A binder for this site on the DNA-binding protein HU, from Alphaproteobacteria, faced a mixed chemical problem. Greasy side chains from helices and strands lay beside aspartates, a histidine and polar loop residues, so covering the nonpolar surface also meant accommodating groups that are costly to strip of water. All structures here were computed, and every statement about binding is a prediction drawn from a modelled interface, not a measurement.

The target sequence: MNTSELINQLAARHNITKELSKDIIHDMLHLIVSTAASGQDVSIAGFGKFKVTNRPARQGRNPSTGEVINIPASRKFSFTTAKAVRDELNGAKAAPPTKKKK

The starting design, a 79-residue minibinder: PGEAELGAEAMREFMREFRADMSFSEAVRRAERILRRTRRRMEKLGGPEEARRAFQRQMRRHLTKALFMRLTGQEPPPQ

Backbone model:
């Protein structure tokens, strides 16, 4: 399912225009990202938590030369599923062997 | 008079009707009804399409903020 299909399905289910459905979906995603980026985790009951975490600067090694290199600090956007979601997934029959590589 | 007054009237109507205990489907359907009716009235006035688009953006932002706060219990940052 891609974004257009999601937009269309929600529009039909709620009997609203595709334009409104698209706007709500895009705005909601934007609010999640901007809120998490501001330092406020976004928790959605029964679904999970979005957060931005800092990765501190550190030293690494150039694989070609073995030289120590400085790896700059960065930020990571992450999601942790709620227990309810994990319980639902683990109660479902296992999917067929995963041979789906793009 | 016209499109700006119609838009303000629609926004006041939405804010009065929206409740924290309202389902997501109900909130979205009410917003769509108000949007559709108000667009039709604005079209009858023959004003610029930009005014209708600005109204839709404003209503959409209020609806989305309200839904976000309902889902998370959090107010999104203003900027």
């Amino acid at each position: 399912m891609n974004t257009s299909e999601l937009i269309n399905q929600l529009a039909a289910r709620h009997n609203i225009t595709k334009e409104l459905s698209k706007d709500i979906i895009h705005d909601m995603l934007h609010l999640i990202v901007s809120t998490a980026a501001s330092g406020q985790d976004v928790s959605i009951a029964g679904f999970g938590k979005f957060k931005v975490t800092n990765r501190p600067a550190r030293q690494g090694r150039n694989p070609s030369t073995g030289e120590v290199i400085n790896i700059p600090a960065s930020r990571k956007f992450s999601f942790t599923t709620a227990k309810a979601v994990r319980d639902e997934l683990n109660g479902a029959k296992a999917a067929p062997p995963t041979k789906k590589k793009k | 008079p016209g499109e700006a007054e119609l838009g303000a009237e629609a926004m006041r109507e939405f804010m009065r009707e929206f409740r924290a205990d309202m389902s997501f489907s109900e909130a979205v359907r009410r917003a769509e009804r108000i949007l559709r009716r108000t667009r039709r009235r604005m079209e009858k006035l023959g004003g610029p399409e930009e005014a209708r688009r600005a109204f839709q953006r404003q209503m959409r932002r209020h609806l989305t903020k309200a839904l976000f706060m309902r889902l998370t219990g959090q107010e999104p940052p203003p900027q």

Each candidate was made from, and compared with, the working design, meaning the best one so far. Changed residues always belonged to the binder, and the residues they touched to HU.

The first candidate had leucine in place of Ser25, which hydrogen-bonded to HU's His14, and asparagine in place of Pro77, a loop residue resting on Thr35. Predicted affinity was lower, and no reliable binding arrangement emerged. Losing either the hydroxyl or the rigid ring could have been responsible.

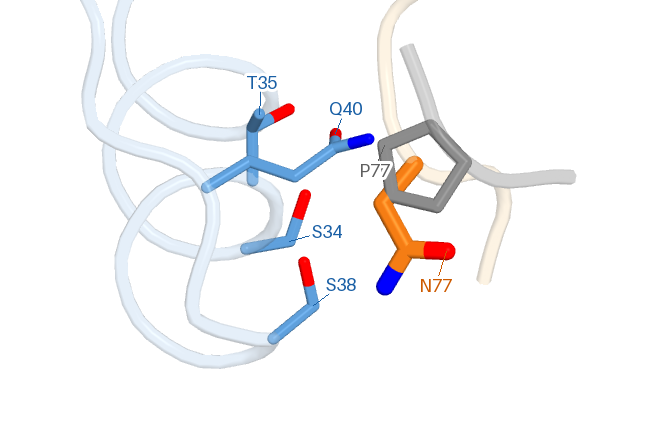
Asparagine (orange) in place of Pro77 (gray), with the target's Ser34, Thr35, Ser38 and Gln40 in blue. Throughout, dashed lines are the polar contacts of just the one model drawn; only those that persist from model to model count as bonds in the text.

Valine went in place of Glu32, which lay against HU's Ile16 and Leu20, and asparagine in place of Thr72, which grazed Val42, Ser43 and Ile44. This pair lowered predicted affinity. Its placement on HU was uncertain, though an amide may have suited the largely nonpolar strand poorly.

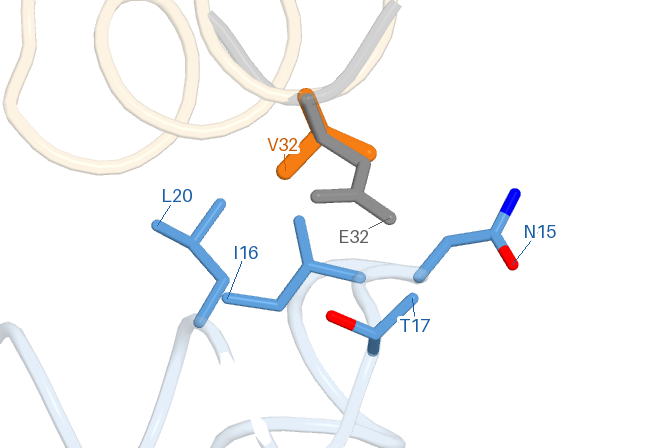
Valine in place of Glu32, overlaid on the earlier pose near the target's Ile16 and Leu20.

On the binder's third helix, a candidate carried asparagine in place of Arg60, the salt-bridge partner of HU's Asp23, and tyrosine in place of Thr64, which met Asp27 and Met28. Predicted affinity came out lower, with no dependable model of the complex. A lost charge pair and a crowding ring were both plausible causes.

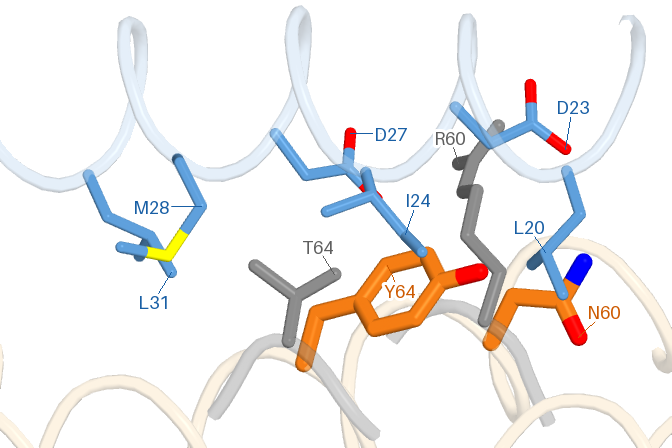
Asparagine in place of Arg60 and tyrosine in place of Thr64, near the target's Asp23, Asp27 and Met28.

Phenylalanine in place of Leu63, which sat against HU's Ile24, came with glutamine in place of Leu67, which brushed Ile24 and Met28. The result was lower predicted affinity and an unresolved interface. This greasy patch may have tolerated the extra bulk or the polarity badly.

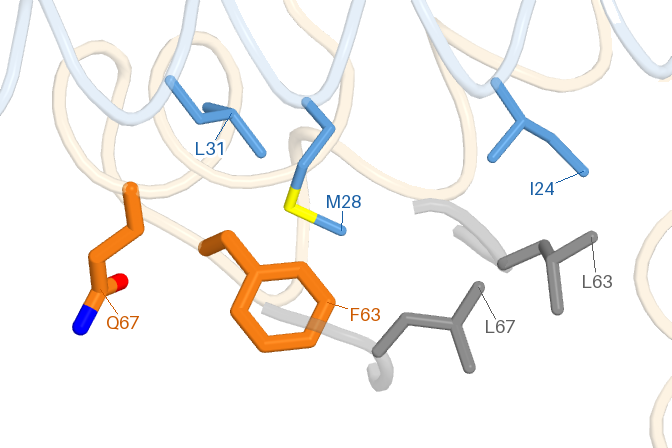
Phenylalanine in place of Leu63 and glutamine in place of Leu67, overlaid on the earlier pose by the target's Ile24 and Met28.

Next came aspartate in place of Ser25, alanine in place of Glu26 and leucine in place of Arg61. The serine bonded to HU's His14, the glutamate had no lasting contact, and the arginine skimmed Asp27. Predicted affinity was higher, and this became the working design. Asp25 kept the hydrogen bond and also pressed against His14, while Leu61 settled against Asp27. The binder's Lys65 and Pro77 gained contacts with Leu31 and Ser38 respectively, though its Val28 eased away from Ile16. A carboxylate can pair well with histidine, but the credit could not be divided among the changes.

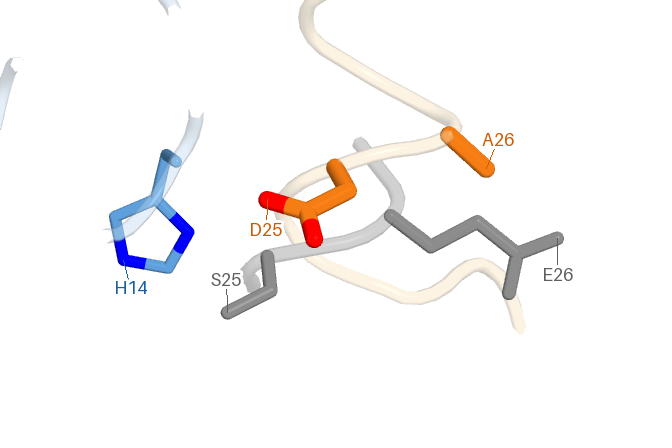
Aspartate in place of Ser25 and alanine in place of Glu26, with the target's His14.

Tyrosine was put in place of Phe24, which leaned on HU's His14 and Ile24, and glycine in place of Arg53, which had no stable partner there. Predicted affinity was much lower, and the binder could not be placed reliably. Burying a hydroxyl, or loosening the third helix with glycine, might have explained it.

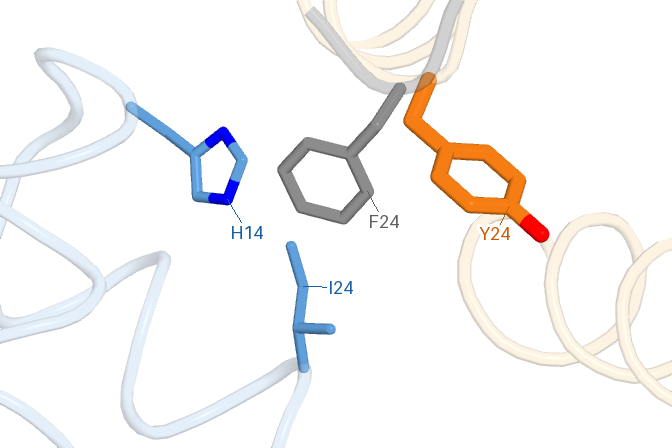
Tyrosine in place of Phe24, beside the target's His14 and Ile24.

Another candidate had glutamate in place of Leu45 and serine in place of Gly47, neither of which consistently touched HU. Predicted affinity was essentially unchanged, so the working design stayed. The new residues also remained off the interface, probably the reason they mattered little.

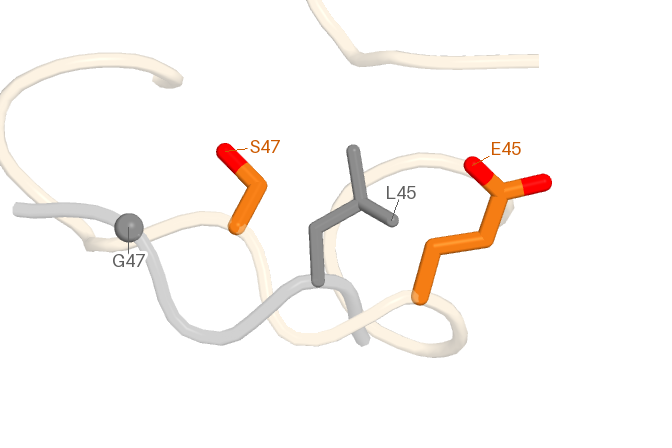
Glutamate in place of Leu45 and serine in place of Gly47, with no target residue near enough to draw.

Threonine in place of Asp25, the partner of HU's His14, was combined with phenylalanine in place of Thr72, at the strand's edge, and leucine in place of Gln74, which hydrogen-bonded to the backbone of Asp41 and Ser43. A far lower predicted affinity followed, without a trustworthy structure. Lost polar bonds or crowding at the strand could have contributed.

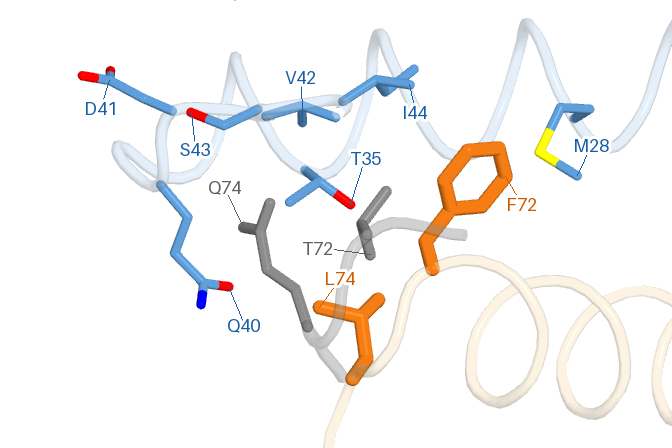
Leucine in place of Gln74 and phenylalanine in place of Thr72, overlaid on the earlier pose along the target's Asp41 to Ile44.

Histidine went in place of Leu63, isoleucine in place of Leu67 and methionine in place of Glu75. The old residues lightly touched HU's Ile24, Met28 and Gln40, respectively. Predicted affinity was sharply lower, and the new contacts were indeterminate. A polar ring facing Ile24 and a β-branched residue within the helix were possible liabilities.

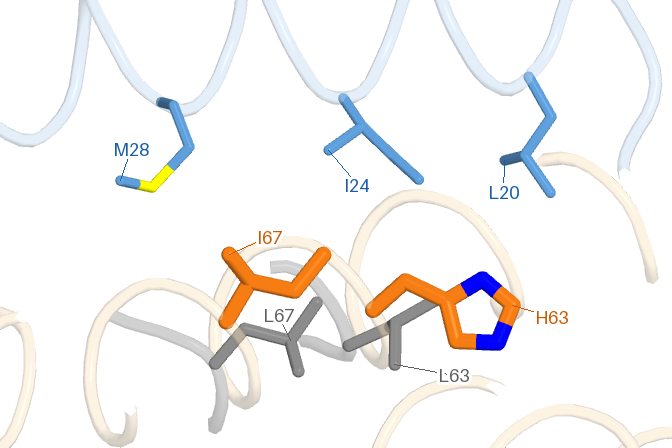
Histidine in place of Leu63 and isoleucine in place of Leu67, near the target's Leu20, Ile24 and Met28.

On the second helix, isoleucine in place of Asp25, which bonded to HU's His14, accompanied aspartate in place of Val28, which just reached Ile16, Leu20 and Ile24. Together they gave much lower predicted affinity and no settled binding mode. Presumably it was costly to remove a hydrogen-bonding group while setting a charge among hydrocarbons.

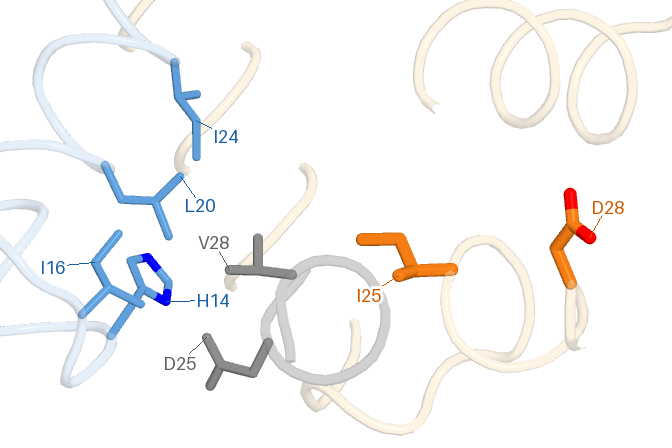
Isoleucine in place of Asp25 and aspartate in place of Val28, overlaid on the earlier pose by the target's His14, Ile16, Leu20 and Ile24.

One candidate paired serine in place of Asp25 with isoleucine in place of Gln74, altering the hydrogen-bond partners of HU's His14 and of its Asp41 and Ser43 backbone. Predicted affinity was lower. Ser25 held no lasting contact, and although Ile74 lay against Thr35, Gln40 and Val42, the binder's Pro76 left Leu31 and its Pro77 left Thr35 and Ser38. The new packing apparently did not repay those losses.

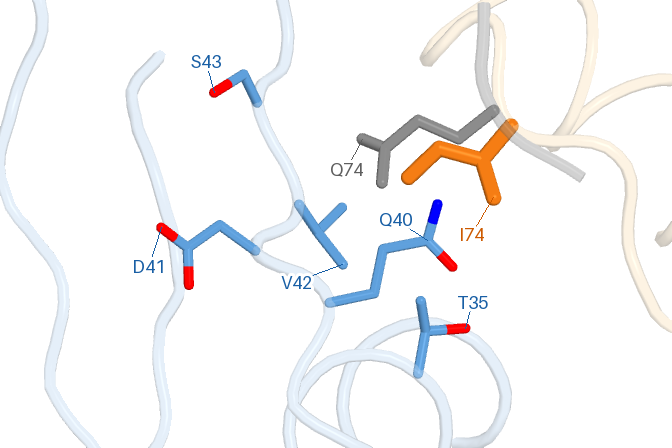
Isoleucine in place of Gln74, among the target's Thr35, Gln40 and Val42.

Phenylalanine was tried in place of Arg60, tyrosine in place of Thr64 and leucine in place of Thr72. The arginine had touched HU's Leu20 and paired with Asp23, Thr64 had met Asp27, Met28 and Leu31, and Thr72 had skirted the strand. Predicted affinity ended up far lower, with the complex poorly defined. Aromatic rings were probably poor substitutes beside the target's aspartates.

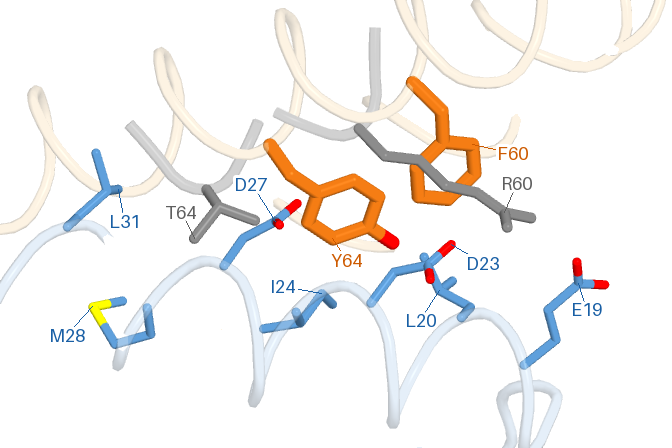
Phenylalanine in place of Arg60 and tyrosine in place of Thr64, overlaid on the earlier pose near the target's Asp23, Asp27 and Met28.

Glutamate in place of Arg52, which made no regular contact, came with methionine in place of Gln74, the partner of HU's Asp41 and Ser43 backbone. Predicted affinity was much higher, and both changes entered the working design. Met74 rested on Gln40 without the backbone bonds. The binder's Val28 regained Ile16, its Met59 reached Leu20, and its Arg60 added a salt bridge to Asp27. Meanwhile its Glu32 and Arg60 left Leu20, and its Thr64 left Met28. A broader resettling of the interface may have produced the gain, which neither change could claim alone.

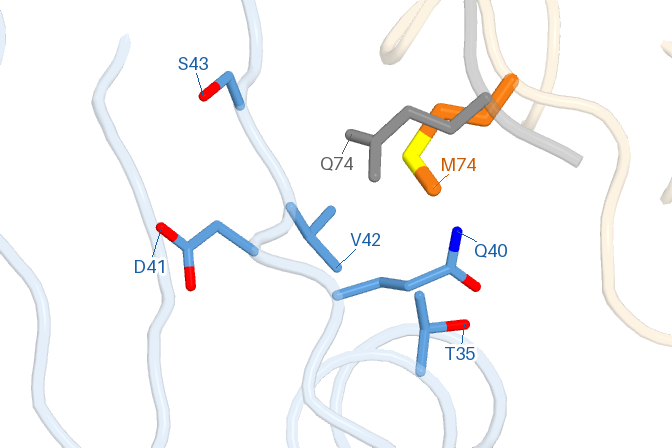
Methionine in place of Gln74, near the target's Gln40, Asp41 and Ser43.

A further candidate had serine in place of Phe24, which lay on HU's His14, and leucine in place of Arg60, which now bridged Asp23 and Asp27. Its predicted affinity was far lower. No credible geometry was found, likely reflecting the loss of aromatic packing, charge pairing or both.

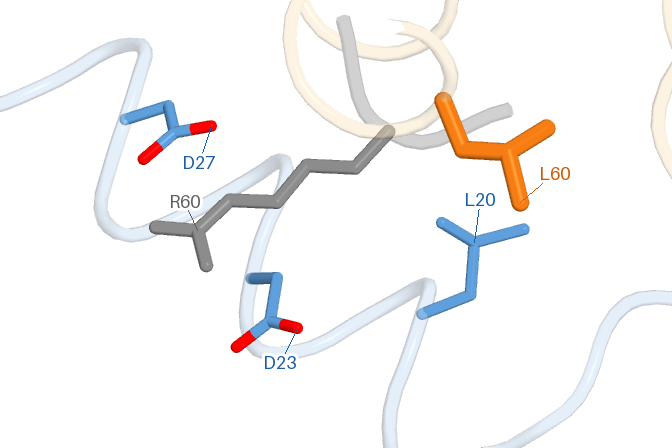
Leucine in place of Arg60, overlaid on the earlier pose by the target's Leu20, Asp23 and Asp27.

Glutamate went in place of Asp25, methionine in place of Leu67 and isoleucine in place of Leu71, whose HU partners were His14, Met28 and Ile44, respectively. Predicted affinity was much lower. Met67 and Ile71 kept those partners, but Glu25 lost the hydrogen bond and only grazed Arg13. The binder's Leu63 also took over Leu20 from its Met59. The longer acid may have overshot His14, though altered nonpolar shapes could also have mattered.

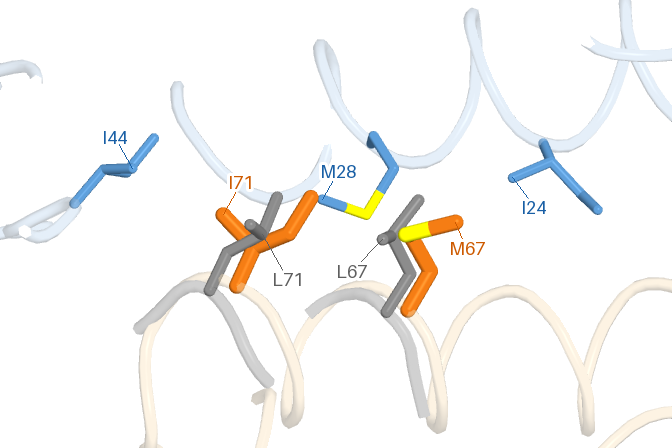
Methionine in place of Leu67 and isoleucine in place of Leu71, with the target's Ile24, Met28 and Ile44.

Arginine in place of Glu32 and methionine in place of Arg70 changed residues that then had no persistent contact with HU. Higher predicted affinity made this the working design. Arg32 hydrogen-bonded to the backbone of HU's Asn15, while Met70 stayed unengaged. A long donor reaching the target's loop was the likelier explanation, though it was not tested alone.

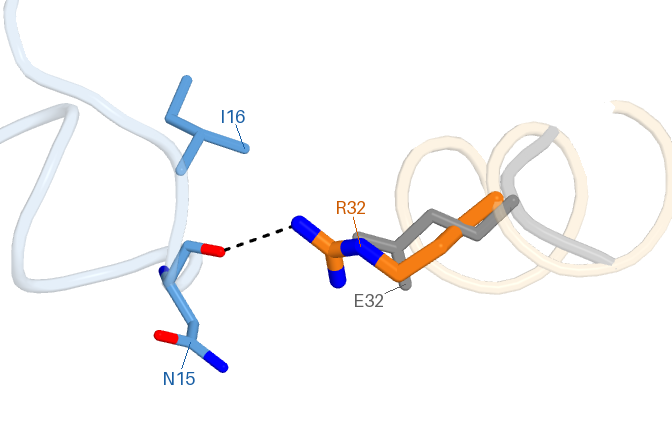
Arginine in place of Glu32, beside the target's Asn15 and Ile16.

Tryptophan was set in place of Leu67, which touched HU's Met28, and methionine in place of Phe68, which covered Met28 and Leu31. Predicted affinity proved far lower, leaving the binder's position unclear. The indole may have been too large, or the flexible methionine a poor stand-in for a flat ring.

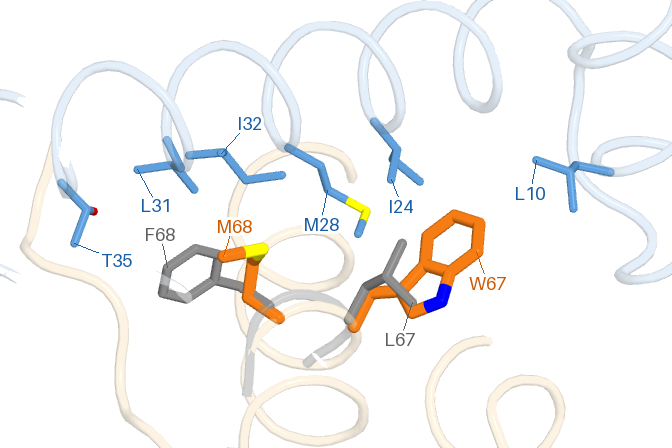
Tryptophan in place of Leu67 and methionine in place of Phe68, near the target's Met28 and Leu31.

Tyrosine in place of Leu67, against HU's Met28, was joined by serine in place of Thr72, which brushed Val42, Ser43 and Ile44. This gave much lower predicted affinity. Tyr67 still met Met28 and Ser72 still skimmed Val42 and Ser43, so the contacts did not explain the size of the drop.

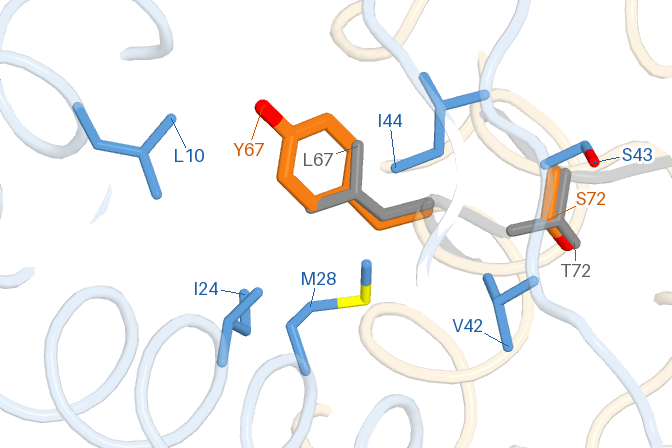
Tyrosine in place of Leu67 and serine in place of Thr72, with the target's Met28, Val42, Ser43 and Ile44.

The best design overall carried Asp25, Ala26, Arg32, Glu52, Leu61, Met70 and Met74. Its interface was modelled with confidence, and its predicted affinity was far higher than the starting design's.

Its sequence: PGEAELGAEAMREFMREFRADMSFDAAVRRARRILRRTRRRMEKLGGPEEAERAFQRQMRLHLTKALFMMLTGMEPPPQ

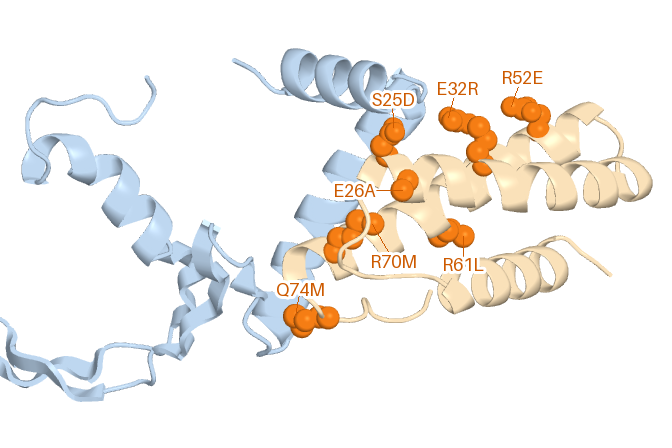
The whole final complex, with the target pale blue, the binder pale orange and side chains differing from the start as orange spheres.

The predictions favored a binder that met each part of HU with matching chemistry. On the second helix, that meant Phe24 and a short acid, Asp25, at the target's His14, nonpolar Val28 at Ile16, and a long donor, Arg32, at the Asn15 backbone. On the third, it meant cationic Arg60 across the target's Asp23 and Asp27, with small, polar Thr64 also bonding to Asp27. The binder's hydrophobic Met59, Leu63, Leu67, Phe68 and Leu71 covered the target's Leu20, Ile24, Met28, Leu31 and Ile44, while its tail laid flexible Met74 on Gln40, and Pro76 and Pro77 on Leu31.

The predictions disfavored candidates that replaced the binder's Phe24, Asp25, Arg60 or Leu67, put polar groups at positions 28 or 63, or added bulk at 64 or 72. Because changes always came in groups, each of these single-position preferences remained an inference.